The target is STRICTOSIDINE SYNTHASE-LIKE 2 (SSL2) from Arabidopsis thaliana, with this sequence: EGPKHGGESMLTVQIPDFRLIPTTGALGPESFVFDFFGDGPYTGLSDGRIVKWLANESRWIDFAVTTSAREGCEGPHEHQRTEHVCGRPLGLAFDKSTGDLYIADAYMGLLKVGPTGGVATQVLPRELNEALRFTNSLDINPRTGVVYFTDSSSVYQRRNYIGAMMSGDKTGRLMKYDNTKQVTTLLSNLAFVNGVALSQNGDYLLVVETAMCRILRYWLNETSVKSQSHDNYEIFAEGLPGFPDNIKRSPRGGFWVGLNTKHSKLTKFAMSNAWLGRAALGLPVDWMKVHSVWARYNGNGMAVRLSEDSGVILEVFEGKNENKWISISEVEEKDGTLWVGSVNTPFAGMYKI

Our starting binder is a nanobody, numbered sequentially along its chain: QVQLVETGGGLVQPGGSLRLSCTASGFTFDDYAMNWVRQAPGKGLEWLSGISGNSGSISYADSVKGRFTISRDNAKNTLYLQMNSLQPDDTAVYFCAKDSYYDFWSGYMDYWGQGTQVTVSS

Modelled complex:
């Protein structure tokens, strides 16, 4: 039977028609975008490459890199230890009017590369770009070319993301870059801001706060943004069953949200007591490694599709058995296919629904 | 079946003008946005312009803004591209493309014409 008022109806989807598509030589196809010709998807990898799927040839080709300094970046090694040199592209979006691919690279800032690929270059002036410590996600209004992007923390880089999660850090920002070549902060004081998605009509953004397990709706109505207040937002969804990552519009309506890890009693307690997280960060413990070992044995990634109107969960993607995901960063839906990504898998998932 | 047929290409001198037409059949024309795309020799595809089903939304790529004008006549199931101030780097095959959606902002180009050659040289 359906949910009570204010609850949600959840459908756990078993999808027997699927492929796991290896990302040879690298990990972490964590986000996907298709170009306006319908080709792709494109995805960023742990070694700083952006690759493009050639569906007719069933293979990835190299499309772009986010830094010209490639020595030591590709091949077998611990890519997380070299991301700060090689780049780590996390968010991707095309500008329809130029064909350029814009890239949110965790370490290299906001970048772009032309439609034929190559080495991406900085979009922002140097000092503004260097102020981005953890560039995570972006979306582009295809009509206006305005770029909306997130900086998850001005204190913690991606290689120290556990600090952003555990310390009570609220230095995340949602920003825009427009044709005036100006960067405007739309929201500040966000807790590990992550994915951003523009509404279909361009009248609002959905913005993920990973550390708060919630999603905000920021209205882009020009009359409401004339106040000096930066509080032109509301809670769109809260109490999510896990830590949200990327958010993408579904062609069937609503928004897919990747949930890296479901909550536990320990994680809920830690979120309520930031001083405990700060104390734990002071211990001589590699919390990144602790989490990775724990996740290997307790893998519990999932994704949810939220109603555009109410933010309630309409649909749940969660793999079982051979189809189980340790972590899910994004679901990109196109033409009856779900492309499923993760920050740490050597493959992308392709699920026909 | 969906068919799109481009006409109006040809040879033109630099600074000249040309008007392309695209006749559509096999679908309800005014339910879908339409696009123009070109491909220069040895280059990839370049989106040039889009127009919504009712012409209420129009957009242009930066490379052609101010020189090209997209329009449509829904009564004749025809899409147009007026090209002014043509230069040699506008030499390309020009394609008409149907969008999968009423508005070209949210869709992708699902059906294409055969293309018409435009050559700009003295």
């Amino acid at each position: 039977e359906g949910p009570k008022h204010g609850g949600e109806s959840m459908l756990t989807v078993q999808i027997p028609d699927f492929r796991l598509i290896p990302t040879t030589g690298a990990l972490g196809p964590e986000s996907f975008v298709f170009d306006f010709f319908g080709d792709g998807p494109y995805t960023g990898l742990s070694d700083g490459r952006i690759v493009k799927w050639l569906a007719n040839e069933s293979r990835w080709i190299d499309f772009a890199v986010t830094t010209s300094a490639r020595e030591g970046c590709e091949g077998p090694h611990e890519h997380q230890r070299t991301e700060h040199v090689c780049g780590r592209p996390l968010g991707l979006a095309f500008d329809k009017s130029t064909g350029d691919l814009y890239i949110a690279d965790a370490y290299m800032g906001l970048l772009k590369v032309g439609p034929t690929g190559g080495v991406a270059t900085q979009v922002l002036p140097r000092e503004l770009n260097e102020a981005l410590r953890f560039t995570n996600s972006l979306d582009i209004n295809p009509r206006t070319g305005v770029v909306y992007f997130t900086d998850s923390s001005s204190v913690y880089q991606r290689r120290n993301y556990i600090g952003a999660m555990m310390s009570g850090d609220k230095t995340g920002r949602l920003m825009k870059y427009d044709n005036t070549k100006q960067v405007t902060t739309l929201l500040s004081n966000l807790a590990f801001v992550n994915g951003v998605a523009l509404s279909q009509n361009g009248d609002y953004l959905l913005v993920v706060e990973t550390a708060m397990c919630r999603i905000l709706r920021y209205w882009l109505n020009e009359t409401s943004v004339k106040s000096q207040s930066h509080d032109n937002y509301e809670i769109f969804a809260e109490g999510l069953p896990g830590f949200p990552d990327n958010i993408k519009r579904s062609p069937r309506g609503g928004f897919w949200v990747g949930l890296n890890t479901k909550h536990s009693k320990l994680t809920k307690f830690a979120m309520s007591n930031a001083w405990l997280g700060r104390a734990a960060l002071g211990l001589p413990v590699d919390w990144m490694k602790v989490h990775s070992v724990w996740a290997r044995y307790n893998g519990n990634g999932m994704a949810v599709r939220l109603s555009e109107d109410s933010g309630v969960i309409l649909e749940v993607f969660e793999g079982k058995n051979e189809n189980k995901w340790i972590s899910i960063s994004e679901v990109e839906e196109k033409d009856g296919t779900l492309w499923v990504g993760s920050v740490n898998t050597p493959f992308a998932g392709m699920y026909k629904i | 079946q969906v068919q799109l047929v481009e006409t109006g290409g040809g040879l033109v001198q630099p600074g000249g003008s040309l008007r392309l037409s695209c006749t559509a059949s096999g679908f309800t024309f005014d339910d879908y946005a339409m696009n123009w795309v070109r491909q220069a020799p040895g280059k990839g595809l370049e989106w040039l312009s889009g127009i919504s089903g009712n012409s209420g939304s129009i957009s242009y790529a930066d490379s052609v803004k101010g020189r090209f004008t997209i329009s449509r006549d829904n009564a004749k199931n025809t899409l147009y591209l007026q090209m002014n101030s043509l230069q040699p780097d506008d030499t390309a095959v020009y394609f008409c493309a149907k969008d999968s959606y009423y508005d070209f902002w949210s869709g992708y180009m699902d059906y294409w014409g055969q293309g018409t050659q435009v050559t700009v040289s003295s």

Every structure and every shift in binding that follows comes from computation, with nothing measured at the bench.

We begin with F95Y/W105F/S106W, and the predicted binding is as poor as the starting design's. These substitutions add a hydroxyl in the binder's framework and rearrange the aromatic rings in CDR3, its third binding loop. Neither version can be placed reliably on the target, so we have no contacts to compare. The starting design remains the parent, meaning the best design so far and the one we build on.

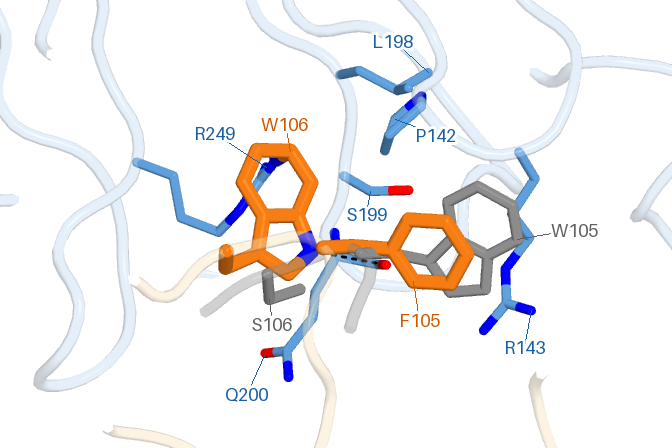
Binder substitutions W105F/S106W with target P142, R143, Q200 and R249, showing old side chains in gray, new ones in orange and target residues in blue. Only one of the repeated predictions is pictured each time, with dashes for its possible hydrogen bonds; the description keeps to bonds found in a majority of the models.

Round two, D99E/M109L, is expected to make no difference. Both are conservative changes in CDR3: an acid grows by one methylene, and a flexible methionine becomes a branched leucine. The binder still has no convincing position on the target, and we keep neither.

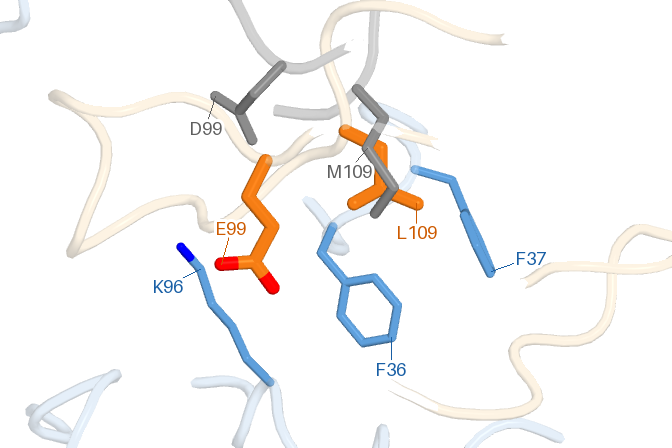
Binder D99E/M109L with target F36, F37 and K96.

With S106T/M109L, predicted binding again stays poor. This time the leucine comes with an extra methyl group at binder position 106, which keeps its hydroxyl. No dependable complex emerges, so the parent stands.

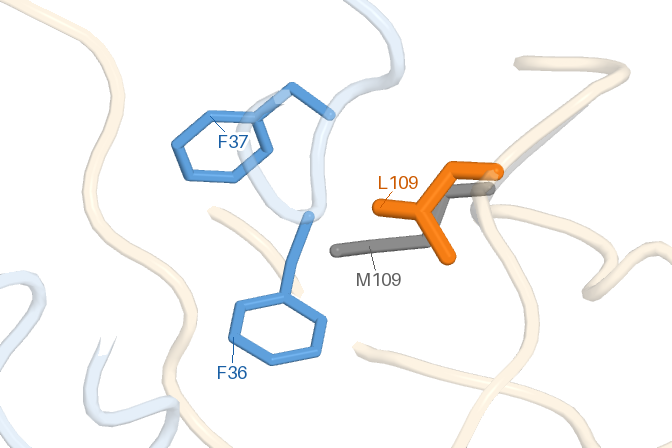
The binder's M109L substitution beside target F36 and F37.

Next comes S59D/M109L, which is expected neither to help nor to hurt. Pairing the same leucine with a negative charge in CDR2 leaves the binding mode just as uncertain, and both substitutions are dropped.

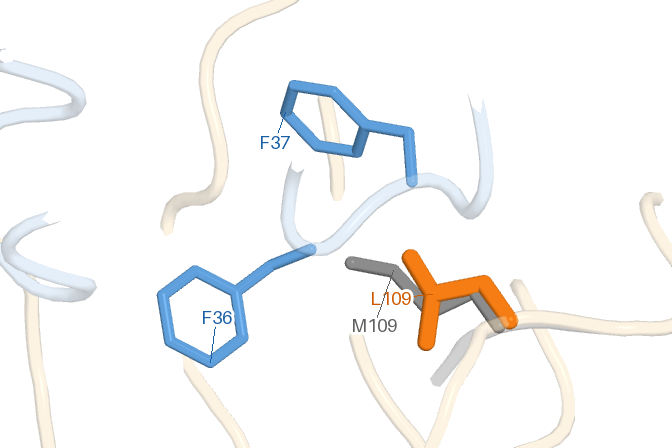
Binder M109L with target F36 and F37, the old binder overlaid on the new pose.

Round five is W112R, and it is expected to enhance affinity greatly. The binder now takes up a defined position, with its M109 against target F36 and F37 and its S106 hydrogen-bonded to target Q200. Yet the arginine itself makes no consistent contact with the target, so its contacts don't explain the gain. Position 112 lies in the framework just after CDR3, and exchanging a large aromatic ring for a flexible, charged side chain may alter how that loop sits. W112R goes into the parent.

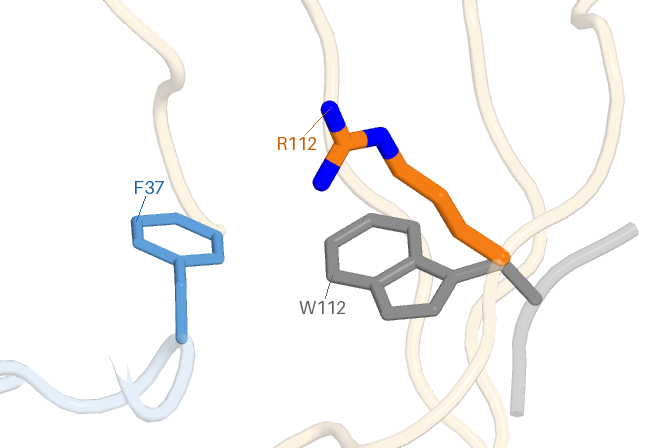
Binder W112R, shown with target F37.

From there, S106E/M109L/R112W is predicted to bind far worse. The defined pose disappears. In the parent, binder S106 bonds to target Q200, while binder M109 forms a backbone-to-backbone hydrogen bond with target F36 and rests against both F36 and F37. Restoring the tryptophan is the natural suspect, given the previous round, but we can't separate it from the other two changes. We stay with the parent.

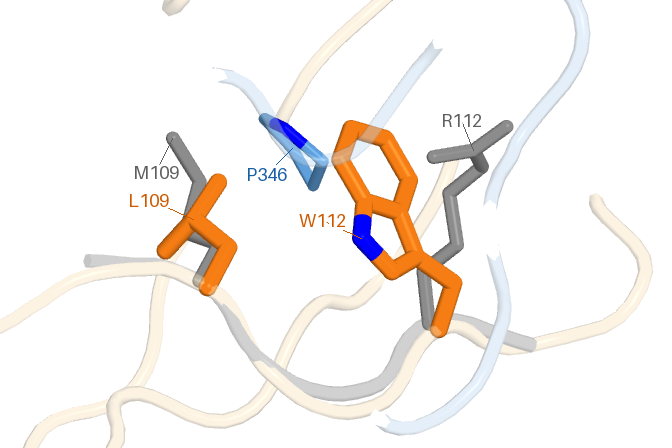
Binder M109L/R112W with target P346, the old binder superimposed on the new pose.

G50E, a single substitution in CDR2, is expected to reduce affinity sharply. The glycine has no lasting contact with the target, but with glutamate in its place the binder no longer docks convincingly. Glycine takes up almost no room, so a long, charged side chain may be costly to accommodate here. G50 stays.

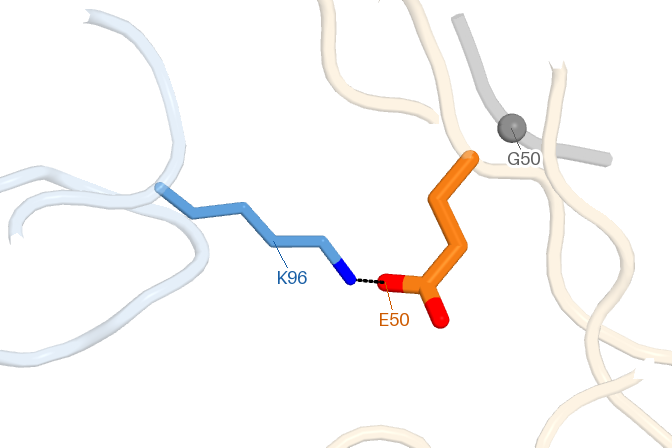
The binder's G50E substitution and target K96.

Now take Y101S, in CDR3, which is expected to help. The tyrosine only grazes target Q200, and the serine makes no regular contact at all. With no new interaction to credit, one reading is that the large ring costs more to fit into the bound loop than it earns from the target. We carry S101 forward alongside R112.

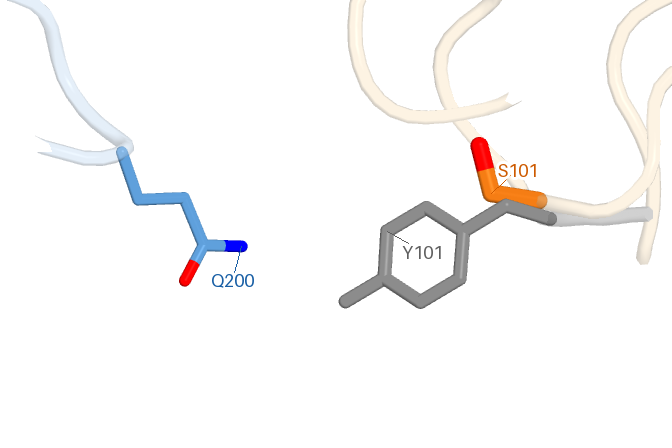
Binder Y101S next to target Q200.

Round nine combines A33W/F104T, and the result is predicted to bind much worse. In the parent, A33 in CDR1 doesn't engage the target, and F104 in CDR3 uses its backbone to hydrogen-bond with target K96. The variant has no trustworthy pose. A bulky tryptophan could crowd the neighbouring loops, or a beta-branched threonine could disturb the CDR3 backbone, and this round can't tell us which. Neither is kept.

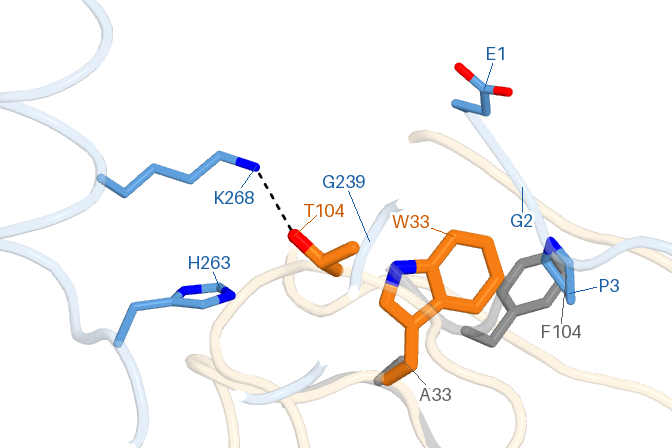
Binder A33W/F104T with target E1, G2, P3, G239, H263 and K268, the old binder overlaid on the new pose.

S101Y/M109L/R112W is expected to hurt badly. Binder S101 and R112 have no stable target contacts to lose, whereas M109 holds on to target F36 and F37, and after the changes the whole placement becomes uncertain. Two of these substitutions undo earlier gains, which may be explanation enough, so we learn little about the leucine itself. The parent is unchanged.

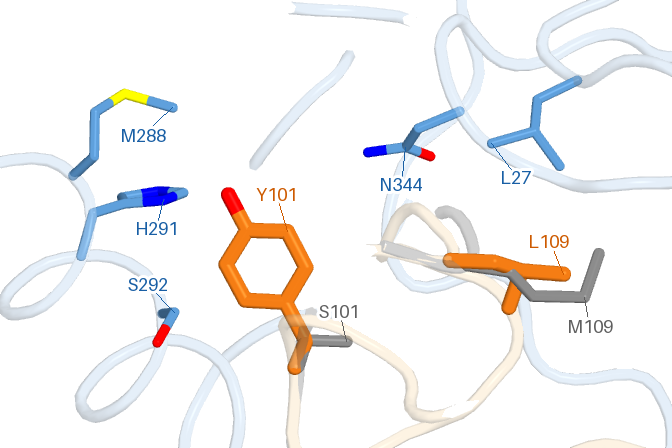
Binder S101Y/M109L with target L27, M288, H291, S292 and N344, the old binder superimposed on the new pose.

In round eleven, S101Y/Q117L is predicted to bind worse. The restored tyrosine hydrogen-bonds to target Q200, as does binder S106, but binder Y108 loses its packing against target D335. Framework position 117 stays out of the interface as either glutamine or leucine. Together with round eight, that points toward the tyrosine, and it shows that added hydrogen bonds need not add up to a better design. We keep S101 and Q117.

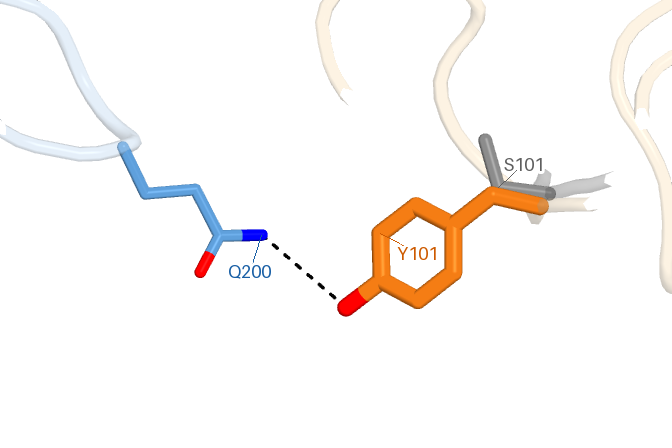
The binder's S101Y substitution with target Q200.

Then we have F104S, which is expected to enhance affinity. The hydrogen bond from this CDR3 position to target K96 survives, since it comes from the binder's backbone and needs no ring. The contacts are therefore the same before and after. Plausibly, a small polar residue is more comfortable here than a hydrophobic ring that finds nothing on the target to lie against. S104 joins the parent.

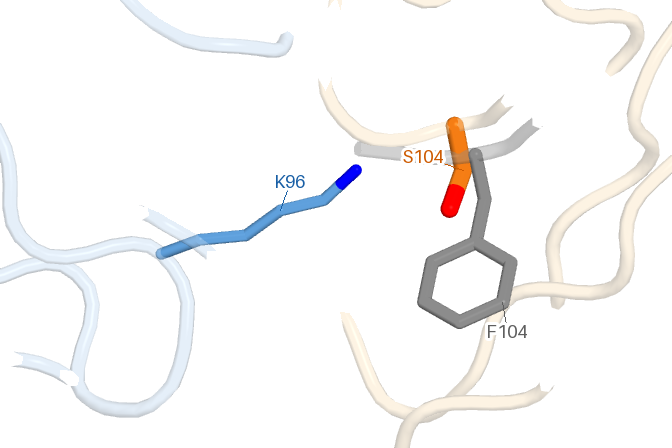
Binder F104S beside target K96.

S106W, on its own, leaves predicted affinity about where it was. The serine just brushes target Q200 and R249, while the tryptophan lies against P142, L198, Q200 and R249 and hydrogen-bonds to the Q200 backbone. Nearby, binder D103 gains a salt bridge with target R143, and binder W105 gains packing on target N141 and a bond to the Q200 backbone. However, binder W47 comes away from target S97. Perhaps the loop's gains are offset in the framework, though the contacts alone don't settle it. The substitution is not adopted in this round.

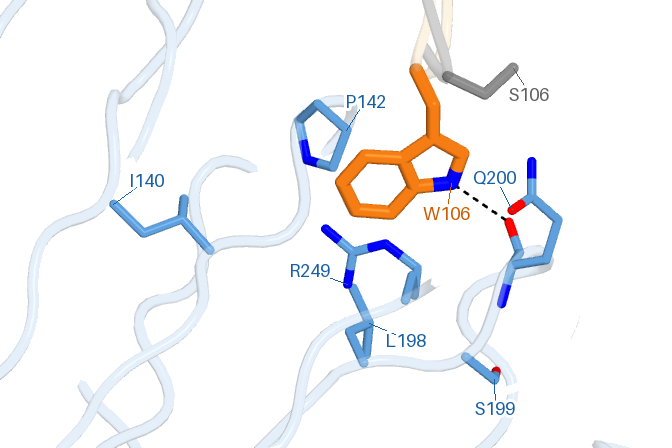
Binder S106W among target I140, P142, L198, S199, Q200 and R249.

With M109V, we expect a large drop in affinity. The backbone hydrogen bond to target F36 remains, but where methionine packs against both F36 and F37, valine reaches only F37. Binder W47 also shifts from target S97 to F37, and binder Y108 loses its packing on target D335. The short, branched valine seems unable to span the two rings, with consequences for the rest of the interface. We retain methionine.

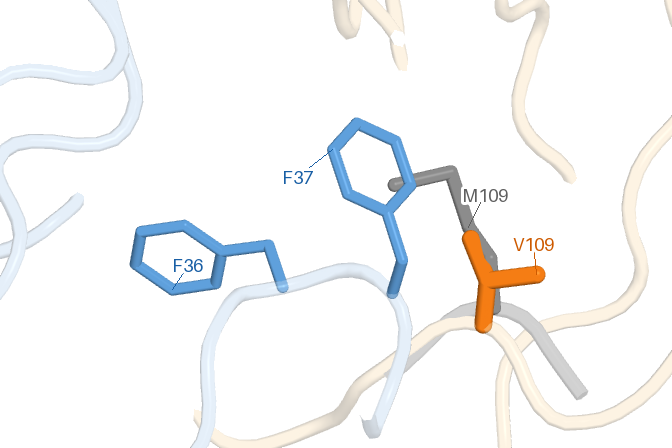
Binder M109V with target F36 and F37.

The framework pair T23A/D89E is predicted to bind about as well as the parent. Neither position engages the target before or after, which fits a neutral result. Binder W47 does pick up contact with target F37, but to no clear benefit, and we leave both substitutions behind.

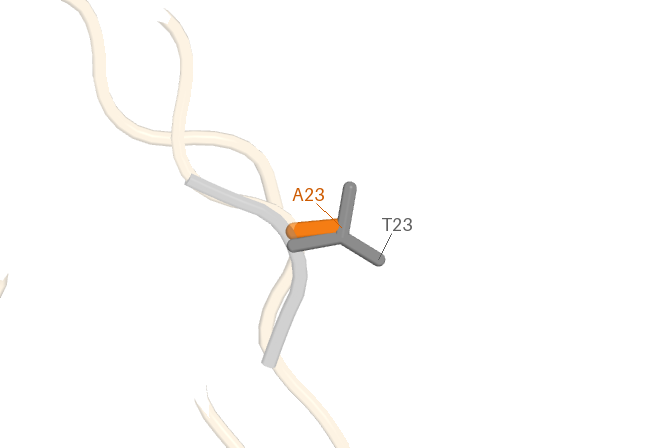
The binder's T23A substitution, with no target residue near enough to draw.

Round sixteen is A61P/S106W, and it is expected to help slightly. The tryptophan again replaces serine's glancing contacts with broad packing on target P142, L198, Q200 and R249, plus the bond to the Q200 backbone. In the framework, alanine 61 hardly reaches target S97, whereas proline's rigid ring settles against it. Because S106W alone was neutral, the small margin probably involves the proline, either by itself or together with the tryptophan. Both enter the parent.

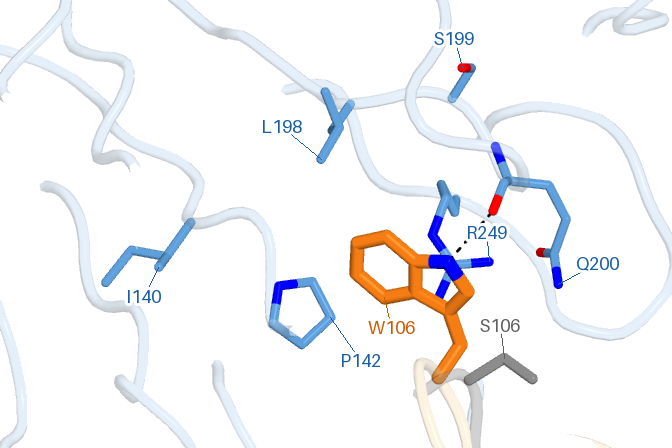
Binder S106W, drawn with target I140, P142, L198, S199, Q200 and R249.

D99E/S101Y, both in CDR3, is expected to reduce affinity. The longer glutamate turns a marginal contact with target K96 into a salt bridge, and the tyrosine reaches target P251, where serine made no contact. Binder N35 also bonds to target K96, and binder D103 engages Q200. But established interactions give way: binder V37 leaves target F37, binder P61 leaves S97, and the binder's S104 backbone lets go of K96. The new contacts appear to come at the expense of the overall fit, and we discard the pair.

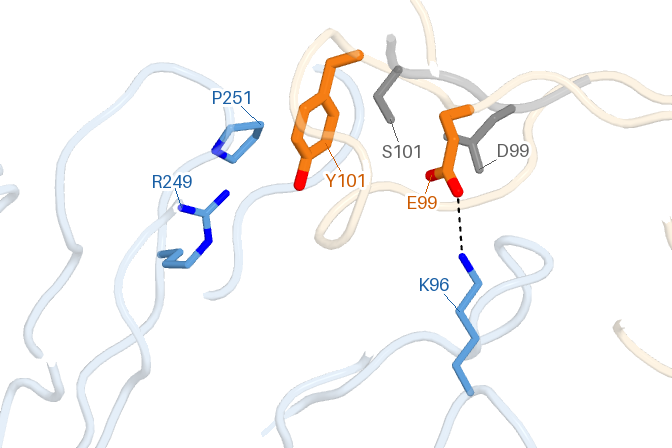
Binder D99E/S101Y with target K96, R249 and P251.

The combination G50E/D99E/W105Y is predicted to bind far worse. Now binder E50 forms the salt bridge with target K96, and position 99 loses even its light touch there. Binder Y105 keeps the tryptophan's packing on target P142 and R143, extends to Q200, N201 and G202, and hydrogen-bonds to N141, while binder W106 gains a bond to the backbone of target S199. Against that, binder S104 again loses its bond to K96, and binder Y108 comes off target F37. Those losses may outweigh the gains. G50E was damaging alone, but we can't apportion the blame here, and none of the three is kept.

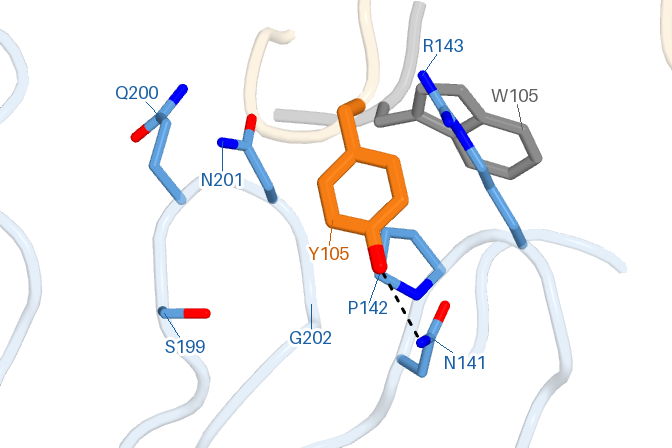
Binder W105Y with target N141, P142, R143 and S199 through G202.

M109Y is expected to hurt severely. Methionine supplies the backbone bond to target F36 and packs against F36 and F37, and with tyrosine there is no reliable pose at all. An aromatic residue might look like a natural partner for two phenylalanines. Taken with the valine result, though, this suggests that the site suits a long, flexible side chain, with valine too short and tyrosine too bulky and rigid. M109 stays.

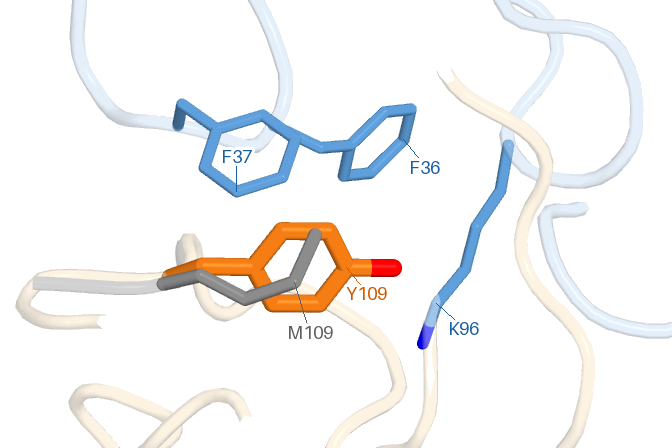
Binder M109Y with target F36, F37 and K96.

The best design overall is therefore the one from round sixteen, carrying A61P/Y101S/F104S/S106W/W112R. It is predicted to bind far better than the start, with moderate confidence in the modelled interface. Here is its sequence: QVQLVETGGGLVQPGGSLRLSCTASGFTFDDYAMNWVRQAPGKGLEWLSGISGNSGSISYPDSVKGRFTISRDNAKNTLYLQMNSLQPDDTAVYFCAKDSSYDSWWGYMDYRGQGTQVTVSS

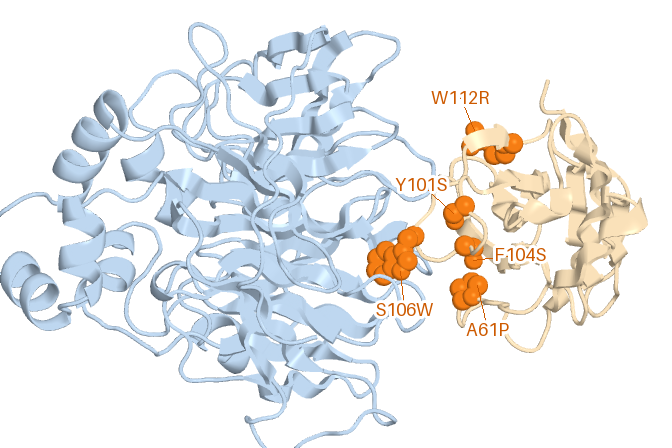
The whole final complex, with the target in pale blue, the binder in pale orange and the side chains that differ from the start as orange spheres.

So what does this target want from a binder? The predictions favor hydrophobic cover for target F36 and F37, supplied by a flexible M109 and an aromatic Y108 in CDR3, with framework V37 and L45 closing in on F37. Binder Y108 also lies against target G38, K334 and D335 and hydrogen-bonds to D335. Around target K96 and S97, they favor packing by binder W47 and P61 and a backbone bond from position 104. Binder W105 covers target P142 and R143, and W106 extends to L198, Q200 and R249, although that second tryptophan brings no clear gain alone.

The predictions also favor arginine over tryptophan at binder position 112 and serine over aromatic rings at 101 and 104, though none of these gains comes with a new side-chain contact at that position. They argue against glutamate at 50, against valine or tyrosine at 109, and against combinations that win a salt bridge to target K96 while giving up packing on F37 and the backbone bond from binder S104.